Side-chain edits at the interface of a nanobody with a DUF1697 protein

The target is a DUF1697 domain-containing protein from unclassified Verrucomicrobiota: MSSVVFLRAVNVGGTNRCQPALIAKQLARFGVVNIGAVGTFVVREDVSESVLRAAFARKLPFKCEIMICPARDIIELTSKDPFSGEPSGPTITRFVSVAAKPFRARPRSEVSRTSNLKPQTSQLPPLPLSLPSEDDWLLKVIAIQGRFVLGVYRREMKAISYLGKIEKLLGVAATTRNWNTIQKVVKVLNEG

The starting nanobody, numbered sequentially rather than by an antibody scheme, is: EVQLVESGGGLVQPGGSLRLSCAASGFTQMSDNMAWFRQAPGKEREFVAESRNRGYFIYGASVVGRFTMSRDDSKNTVYLQMNSLRAEDTAVYYCAAARWWNDDIPTPYWGQGTLVTVSS

Computed backbone of the complex, before any changes:
């Protein structure tokens, strides 16, 4: 099974600088294809998550979170339009935040009876969620599918402040890509 | 290569004023969406001001009425006039430019920052 790798917080400021294209070349034995500038990769060969994590970590000059998912999960994410009925157009950015592992569904029995057991999986608010408020939203979280958080934000610089709040709501680290990047990943997966 | 270079930071007394500049290069023309953010020690980066549509400006609640953003497209430069400065305005100030059209990720291009210290 092909995999998709997302590096967290790479080339987004003055720290954690690397050359993703060079990393892909250095990992050519796994059929690695670099997409973009911030550490998004298709891995064409069938390689275990543990081997991939070690290989990417060895090529990075710093520690970062490495999100690895099966290619089928990305293909499934794009098989329907997850943004149908949501705001769109030139003033809206569609995004996906990727966690290290899938979010668990809320059990049918109320987790609140044993609220100390798994607070991260029970911390998700009802969706859709509008920030800062429904009437004056800058960012909306519209869905969660497996390890993927789907949303839109208005192309206003103030909206950037709310991307960081997604990790706080989830209680886990995540890394964010524009939807266009996910579509490029699927194109590369389909070409192989 | 897109580069943003802030300047004009320094030490100033409470009630004083400073004017920050951010020179943009590597654009064919300066982005319609430019912004100022700041980060105080031990705090998260905070929105300060945004230029939209070249003539429309939005301010954070903590600075509205005291700070004024402007832009000069002929020089590819944005400015932040900071008046009535307070100790809580002490921070590194960052210039940012939208990259929504160049769109691997949803975050802007960032400058290196300029330090503003408000202290008696």
């Amino acid at each position: 099974m092909s995999s998709v790798v997302f590096l967290r917080a790479v080339n987004v400021g003055g720290t954690n600088r690397c050359q993703p294209a060079l990393i892909a070349k250095q990992l050519a034995r796994f059929g690695v294809v670099n997409i973009g500038a911030v550490g998004t990769f298709v891995v064409r060969e069938d390689v275990s998550e543990s081997v991939l994590r070690a290989a990417f970590a060895r090529k990075l000059p710093f520690k970062c979170e490495i999100m690895i998912c099966p290619a089928r999960d990305i293909i499934e994410l794009t098989s329907k339009d997850p943004f149908s009925g949501e705001p769109s157009g030139p003033t809206i950015t569609r995004f996906v935040s990727v966690a290290a592992k899938p979010f668990r569904a809320r059990p049918r029995s109320e987790v609140s009876r044993t609220s100390n057991l798994k607070p991260q999986t029970s911390q998700l608010p009802p969706l859709p969620l509008s920030l800062p408020s429904e009437d004056d939203w800058l960012l909306k979280v519209i869905a969660i599918q497996g390890r993927f958080v789907l949303g839109v934000y208005r192309r206003e610089m103030k909206a950037i402040s709310y991307l960081g709040k997604i990790e706080k709501l989830l209680g886990v680290a995540a890394t964010t890509r524009n939807w266009n990047t996910i579509q490029k990943v699927v194109k590369v997966l389909n070409e192989g | 290569e897109v580069q943003l270079v802030e300047s004009g930071g320094g030490l100033v007394q409470p009630g004083g004023s400073l004017r920050l500049s951010c020179a943009a290069s590597g654009f064919t023309q300066m982005s319609d969406n430019m912004a100022w953010f700041r980060q105080a020690p031990g705090k998260e980066r905070e929105f300060v001001a945004e230029s939209r549509n070249r003539g429309y400006f939005i301010y954070g609640a903590s600075v509205v009425g005291r700070f004024t953003m402007s832009r000069d497209d002929s020089k590819n430069t944005v400015y932040l006039q900071m008046n009535s400065l307070r100790a809580e305005d002490t921070a590194v100030y960052y210039c940012a430019a939208a990259r929504w059209w160049n769109d691997d990720i949803p975050t802007p291009y960032w400058g290196q920052g300029t330090l503003v210290t408000v202290s008696s």

All structures and outcomes described here are computed predictions, and none has been measured.

The first candidate, Ala96Leu+Ile105Thr, shows a predicted loss in affinity against the starting design. Leu96 reaches target Met157 and Ile160, where alanine only grazed the methionine, but binder Phe37 loses its contact with Met157. Thr105, in CDR3, trades packing against target Val12 and Val38 for contact with Arg177 and hydrogen bonds to the backbone of Thr176 and Asn178. These bonds may not repay the lost hydrophobic contact.

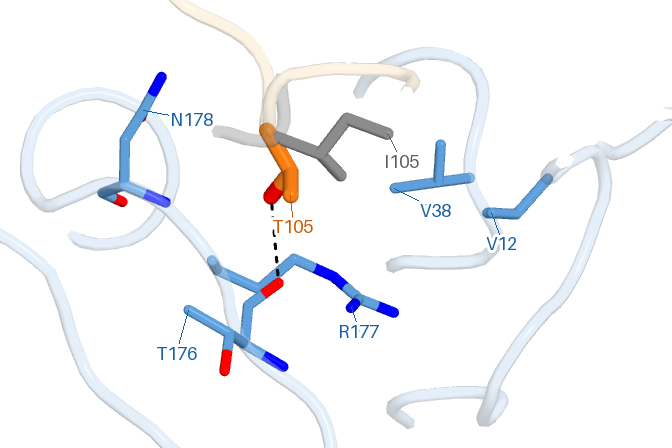
Ile105Thr near target Val12, Val38, Thr176 and Asn178, with the old side chain gray, the new one orange and target residues blue. Throughout, dashed lines are the polar contacts of just the one model drawn; the text goes by what most predictions agree on, which may be fewer bonds.

For binding, Arg52Tyr+Pro108Gln is predicted to be detrimental. Arg52, in CDR2, forms a salt bridge with target Glu156, which the neutral tyrosine hardly reaches. Gln108 keeps proline's contacts with target Met157 and Ile160, but the pose shifts and binder Glu50 approaches Glu156, suggesting an uncompensated repulsion.

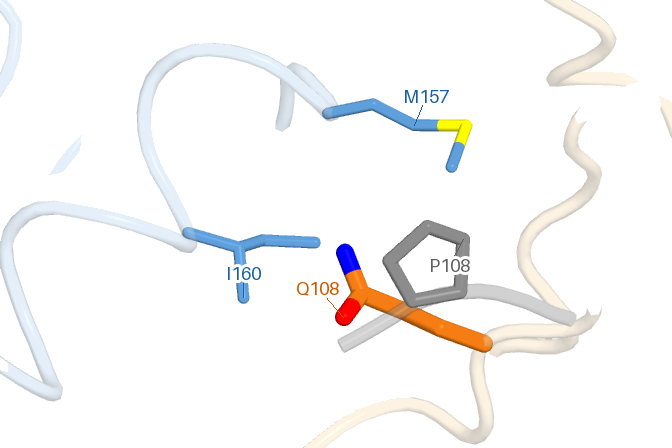
Pro108Gln beside target Met157 and Ile160, with the old binder superimposed on the new pose.

Arg52Val+Pro106Trp is expected to bind far less tightly than the working design, still the starting sequence. Valine cannot form the salt bridge to target Glu156, and tryptophan may be too bulky for proline's place against target Tyr153, Thr176 and Arg177. No reliable pose emerges to support either explanation.

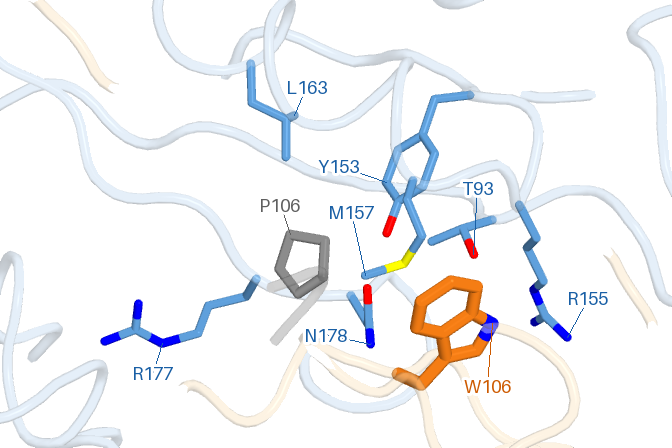
Pro106Trp overlaid on the earlier pose, among target Tyr153, Leu163 and Arg177.

The computed effect of Asp103Gly+Pro108Phe on binding is a large reduction. Glycine removes a side chain that hydrogen-bonds to target Asn180, while phenylalanine replaces a compact ring lying against target Met157 and Ile160. Both edits could loosen CDR3, although the complex is too uncertain to interpret.

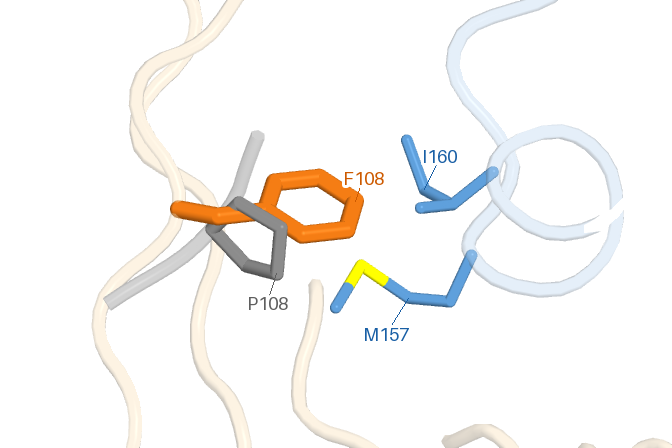
Pro108Phe overlaid on the earlier pose, beside target Met157 and Ile160.

Glu50Met+Pro106Tyr gives a large predicted loss in affinity. Methionine cannot reproduce the hydrogen bond from binder Glu50 to the backbone of target Met157, and an aromatic residue again replaces the proline beside target Tyr153. The binder cannot be placed confidently, so crowding remains a conjecture.

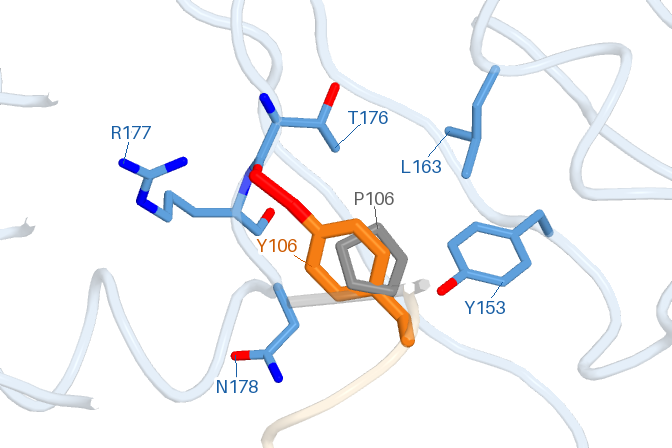
Pro106Tyr with target Tyr153, Leu163, Thr176 and Arg177.

Trp100Phe+Asp104His is modelled as beneficial for binding and becomes the working design. In a shifted pose, the smaller Phe100 retains contact with target Tyr153, Arg155, Glu156 and Met157, adding Ile160 and a backbone hydrogen bond to Arg155. His104 lies against target Val38, whereas aspartate touched Gly36 and Ala37. The backbones of binder Trp101 and Asn102 now bond to target Asn178, although framework residues Phe37 and Phe47 release target Met157. A better-seated CDR3 may explain the gain, which cannot be assigned to either edit alone.

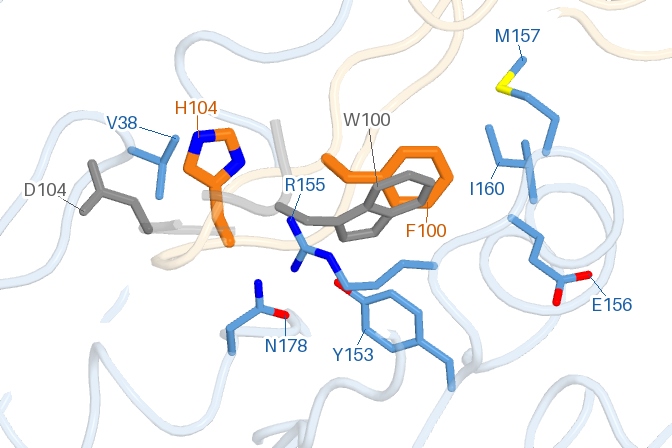
Trp100Phe+Asp104His among target Val38, Tyr153, Arg155, Met157 and Asn178.

Arg54Lys+Pro108Glu is predicted to bind much less tightly than this new working design. Neither residue at binder position 54 makes steady contact. Glu108 gives up proline's packing on target Ile160 and only brushes Arg155, while the pose moves and binder Glu44 loses its salt bridge to target Lys165. A carboxylate probably suits this hydrophobic site poorly.

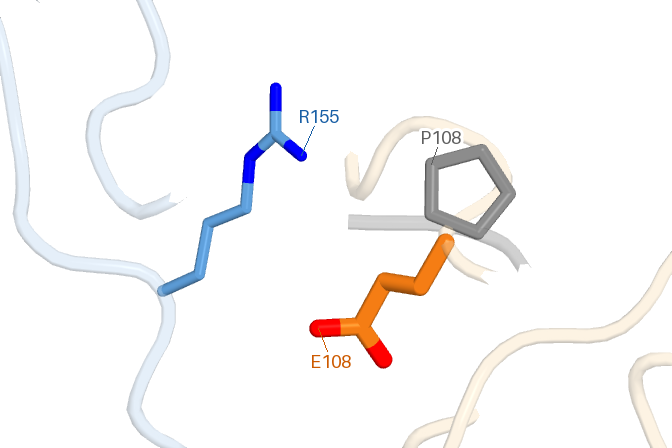
Pro108Glu near target Arg155, with the old binder superimposed on the new pose.

The effect of Asn102Pro+Pro108Glu is a reduction in predicted binding. Pro102 preserves the backbone bond to target Asn178, and here Glu108 stays against target Ile160. Even so, the bridge from binder Glu44 to target Lys165 disappears again, as does the bond from binder Phe100 to target Arg155. The repetition points toward the shared glutamate without isolating it.

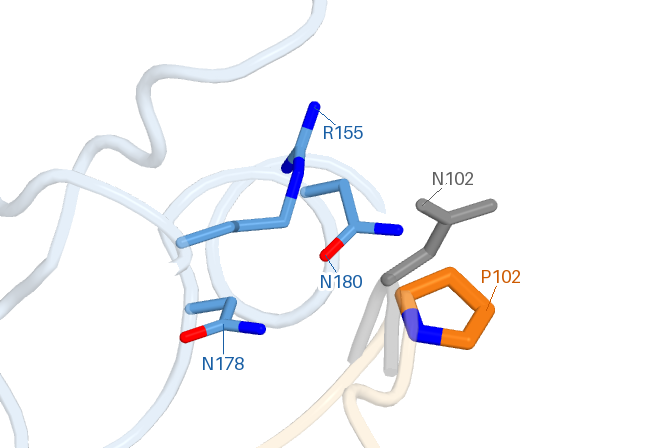
Asn102Pro with target Arg155, Asn178 and Asn180.

Phe100Leu+Asp103Asn shows a large loss in computed affinity. In the working design, Asp103 forms a salt bridge with target Lys184, which a neutral amide cannot retain. Leucine also lacks the broad ring that Phe100 sets among target Tyr153, Arg155 and Met157. Either change could matter, but there is no trustworthy pose to inspect.

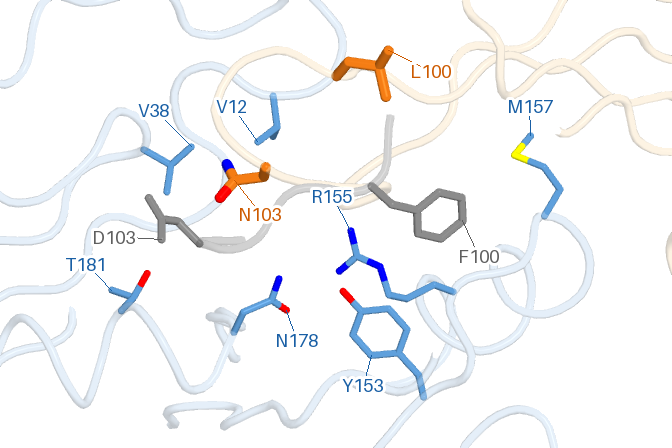
Phe100Leu+Asp103Asn overlaid on the earlier pose, near target Tyr153, Met157, Asn178 and Thr181.

For binding to the target, Gly55Asp+His104Gly is predicted to be harmful. Binder position 55 has no stable contact before or after. Gly104 keeps the backbone bond to target Asn178 but has no side chain to cover Val38, and binder Asp103 loses its bridge to target Lys184. Histidine may thus help position its neighbours as well as supply packing.

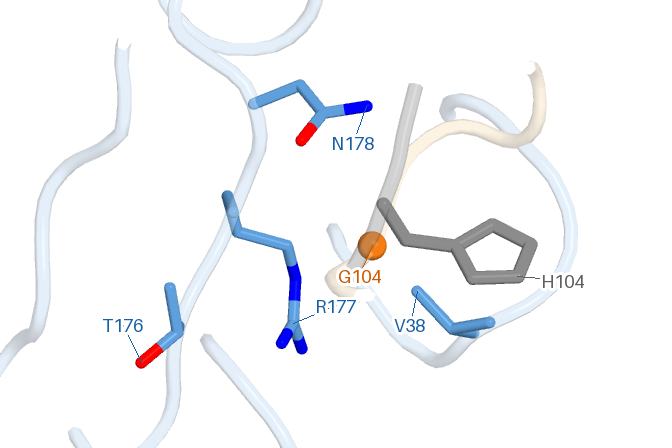
His104Gly with target Val38, Thr176, Arg177 and Asn178.

Asn102Pro+His104Gly is expected to bind far more weakly than the working design. Both edited positions still bond through their backbones to target Asn178, but the packing of histidine on target Val38 is gone. Binder Phe100 also loses its bond to target Arg155 and its contact with Met157, and binder Asp103 its backbone pairing with target Asn178, suggesting a disturbance that spreads along the loop.

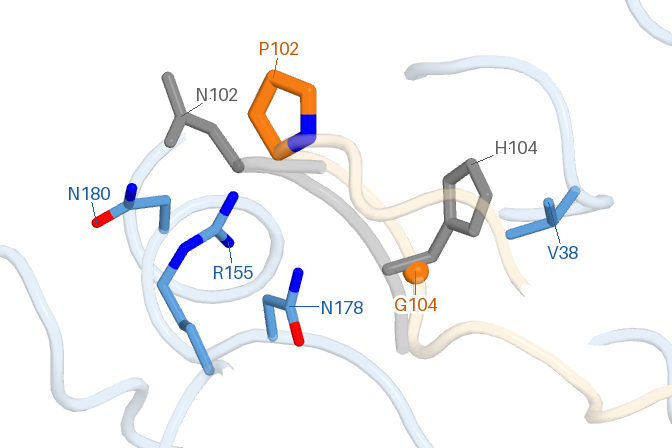
Asn102Pro+His104Gly beside target Val38, Arg155, Asn178 and Asn180.

The predicted effect of Asn33Asp+Pro106Ser on binding is a steep decline. Asn33, in CDR1, rests against target Met157, where a new charge may be unwelcome. Pro106 now sits among target Tyr153, Ile160 and Leu163, a largely hydrophobic surface that a small, polar serine would probably cover poorly. Without a dependable model of the complex, neither idea can be checked.

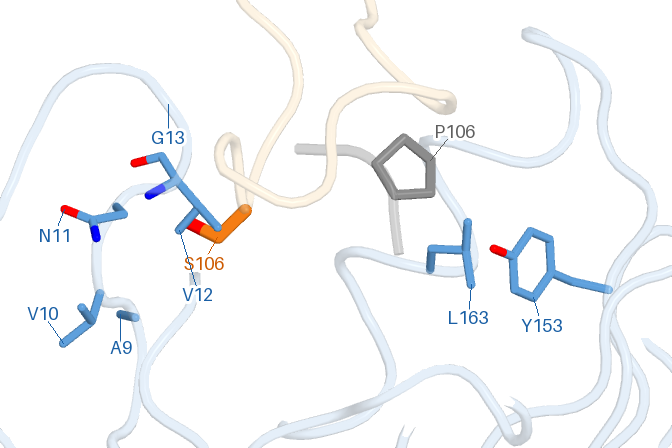
Pro106Ser overlaid on the earlier pose, near target Val12, Tyr153 and Leu163.

Judged against the working design, Glu50Trp+His104Gln reduces modelled binding. Trp50 removes a like charge near target Glu156 and rests against Glu156 and Met157. However, the hydrogen bond to the Met157 backbone is lost, along with the salt bridge from binder Arg52 to Glu156, and Gln104 does not maintain the packing on target Val38. These losses apparently outweigh any relief of repulsion.

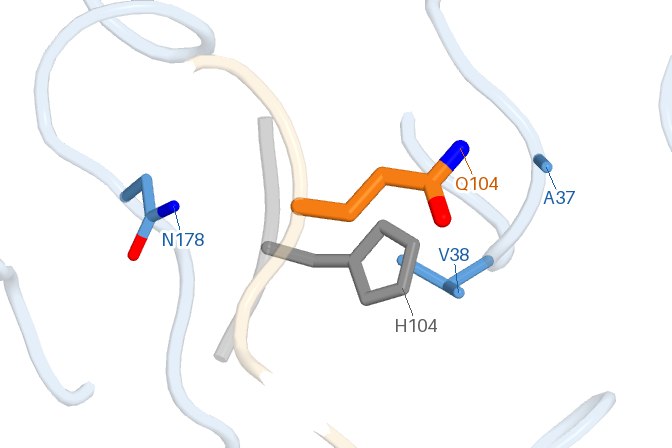
His104Gln with target Ala37, Val38 and Asn178.

Asp103Ser+Tyr109Phe brings a large predicted drop in affinity. Ser103 retains a backbone bond to target Asn178 but loses the bond to Thr181 and the salt bridge to Lys184. Phe109 gains contact with target Val12, where tyrosine had no steady partner. The earlier candidates replacing Asp103 also fare much worse, which suggests that its carboxylate matters, though each carries a second edit.

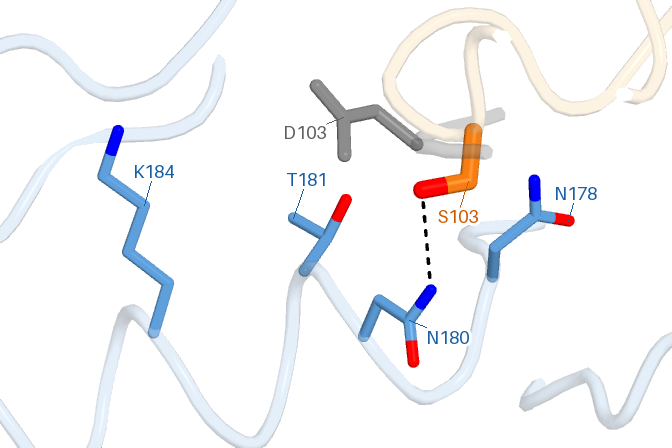
Asp103Ser among target Asn178, Asn180, Thr181 and Lys184.

Asn102Pro+Ile105Pro is predicted to benefit binding, and both edits are carried forward. Pro105 keeps isoleucine's contacts with target Tyr153 and Thr176 and adds Leu163 and Arg177, while Pro102 retains the backbone bond to target Asn178. Binder Glu44 gains a bridge to target Lys168, although Phe100 loses its bond to target Arg155. The prolines may stiffen CDR3 in a complementary shape. Since Asn102Pro also appears in two unfavorable candidates, its own contribution is unresolved.

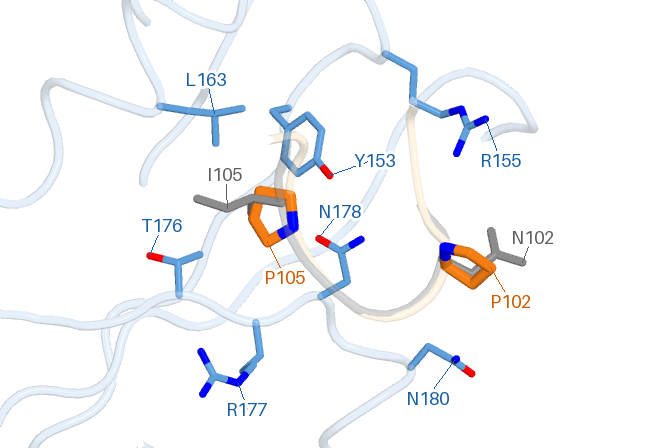
Asn102Pro+Ile105Pro among target Tyr153, Leu163, Thr176, Arg177 and Asn178.

The computed effect of Asn33Ser+Thr107Ile, relative to the updated working design, is weaker binding. Ser33 still touches target Met157, and Ile107, in CDR3, lies against target Val12 as threonine did. Elsewhere, binder Glu44 loses its bridge to target Lys168, but the contacts at the edited positions do not explain the result.

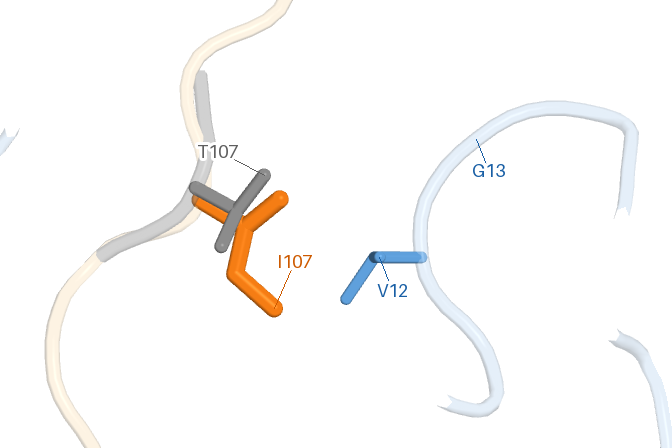
Thr107Ile beside target Val12 and Gly13.

The best design overall carries Trp100Phe+Asn102Pro+Asp104His+Ile105Pro and is predicted to bind far better than the starting nanobody: EVQLVESGGGLVQPGGSLRLSCAASGFTQMSDNMAWFRQAPGKEREFVAESRNRGYFIYGASVVGRFTMSRDDSKNTVYLQMNSLRAEDTAVYYCAAARFWPDHPPTPYWGQGTLVTVSS

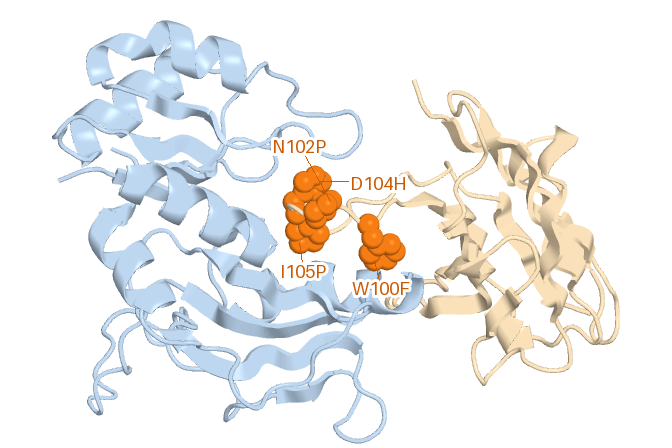
The final complex, with the target pale blue, the binder pale orange and the side chains that differ from the start as orange spheres.

The predictions favor a binder whose CDR3 carries most of the interface, with the backbone of positions 101 to 104 hydrogen-bonded to target Asn178. The preferred side chains are phenylalanine at 100 against target Tyr153 and Met157, aspartate at 103 facing target Asn180 and Lys184, and histidine at 104 over target Val38. Compact prolines at 105, 106 and 108 cover the hydrophobic surface of target Tyr153, Ile160 and Leu163, and proline at 102 is accommodated alongside that at 105. Outside CDR3, the models favor keeping binder Glu44 opposite target Lys165 and Lys168, binder Arg52 opposite target Glu156, and binder Glu50 bonded to the backbone of target Met157.

The same predictions argue against neutralizing binder Arg52 or Asp103, giving up the packing at 104, or replacing Pro106 or Pro108 with bulky aromatic or polar residues. Because every candidate pairs two edits, these preferences for single positions remain inferences.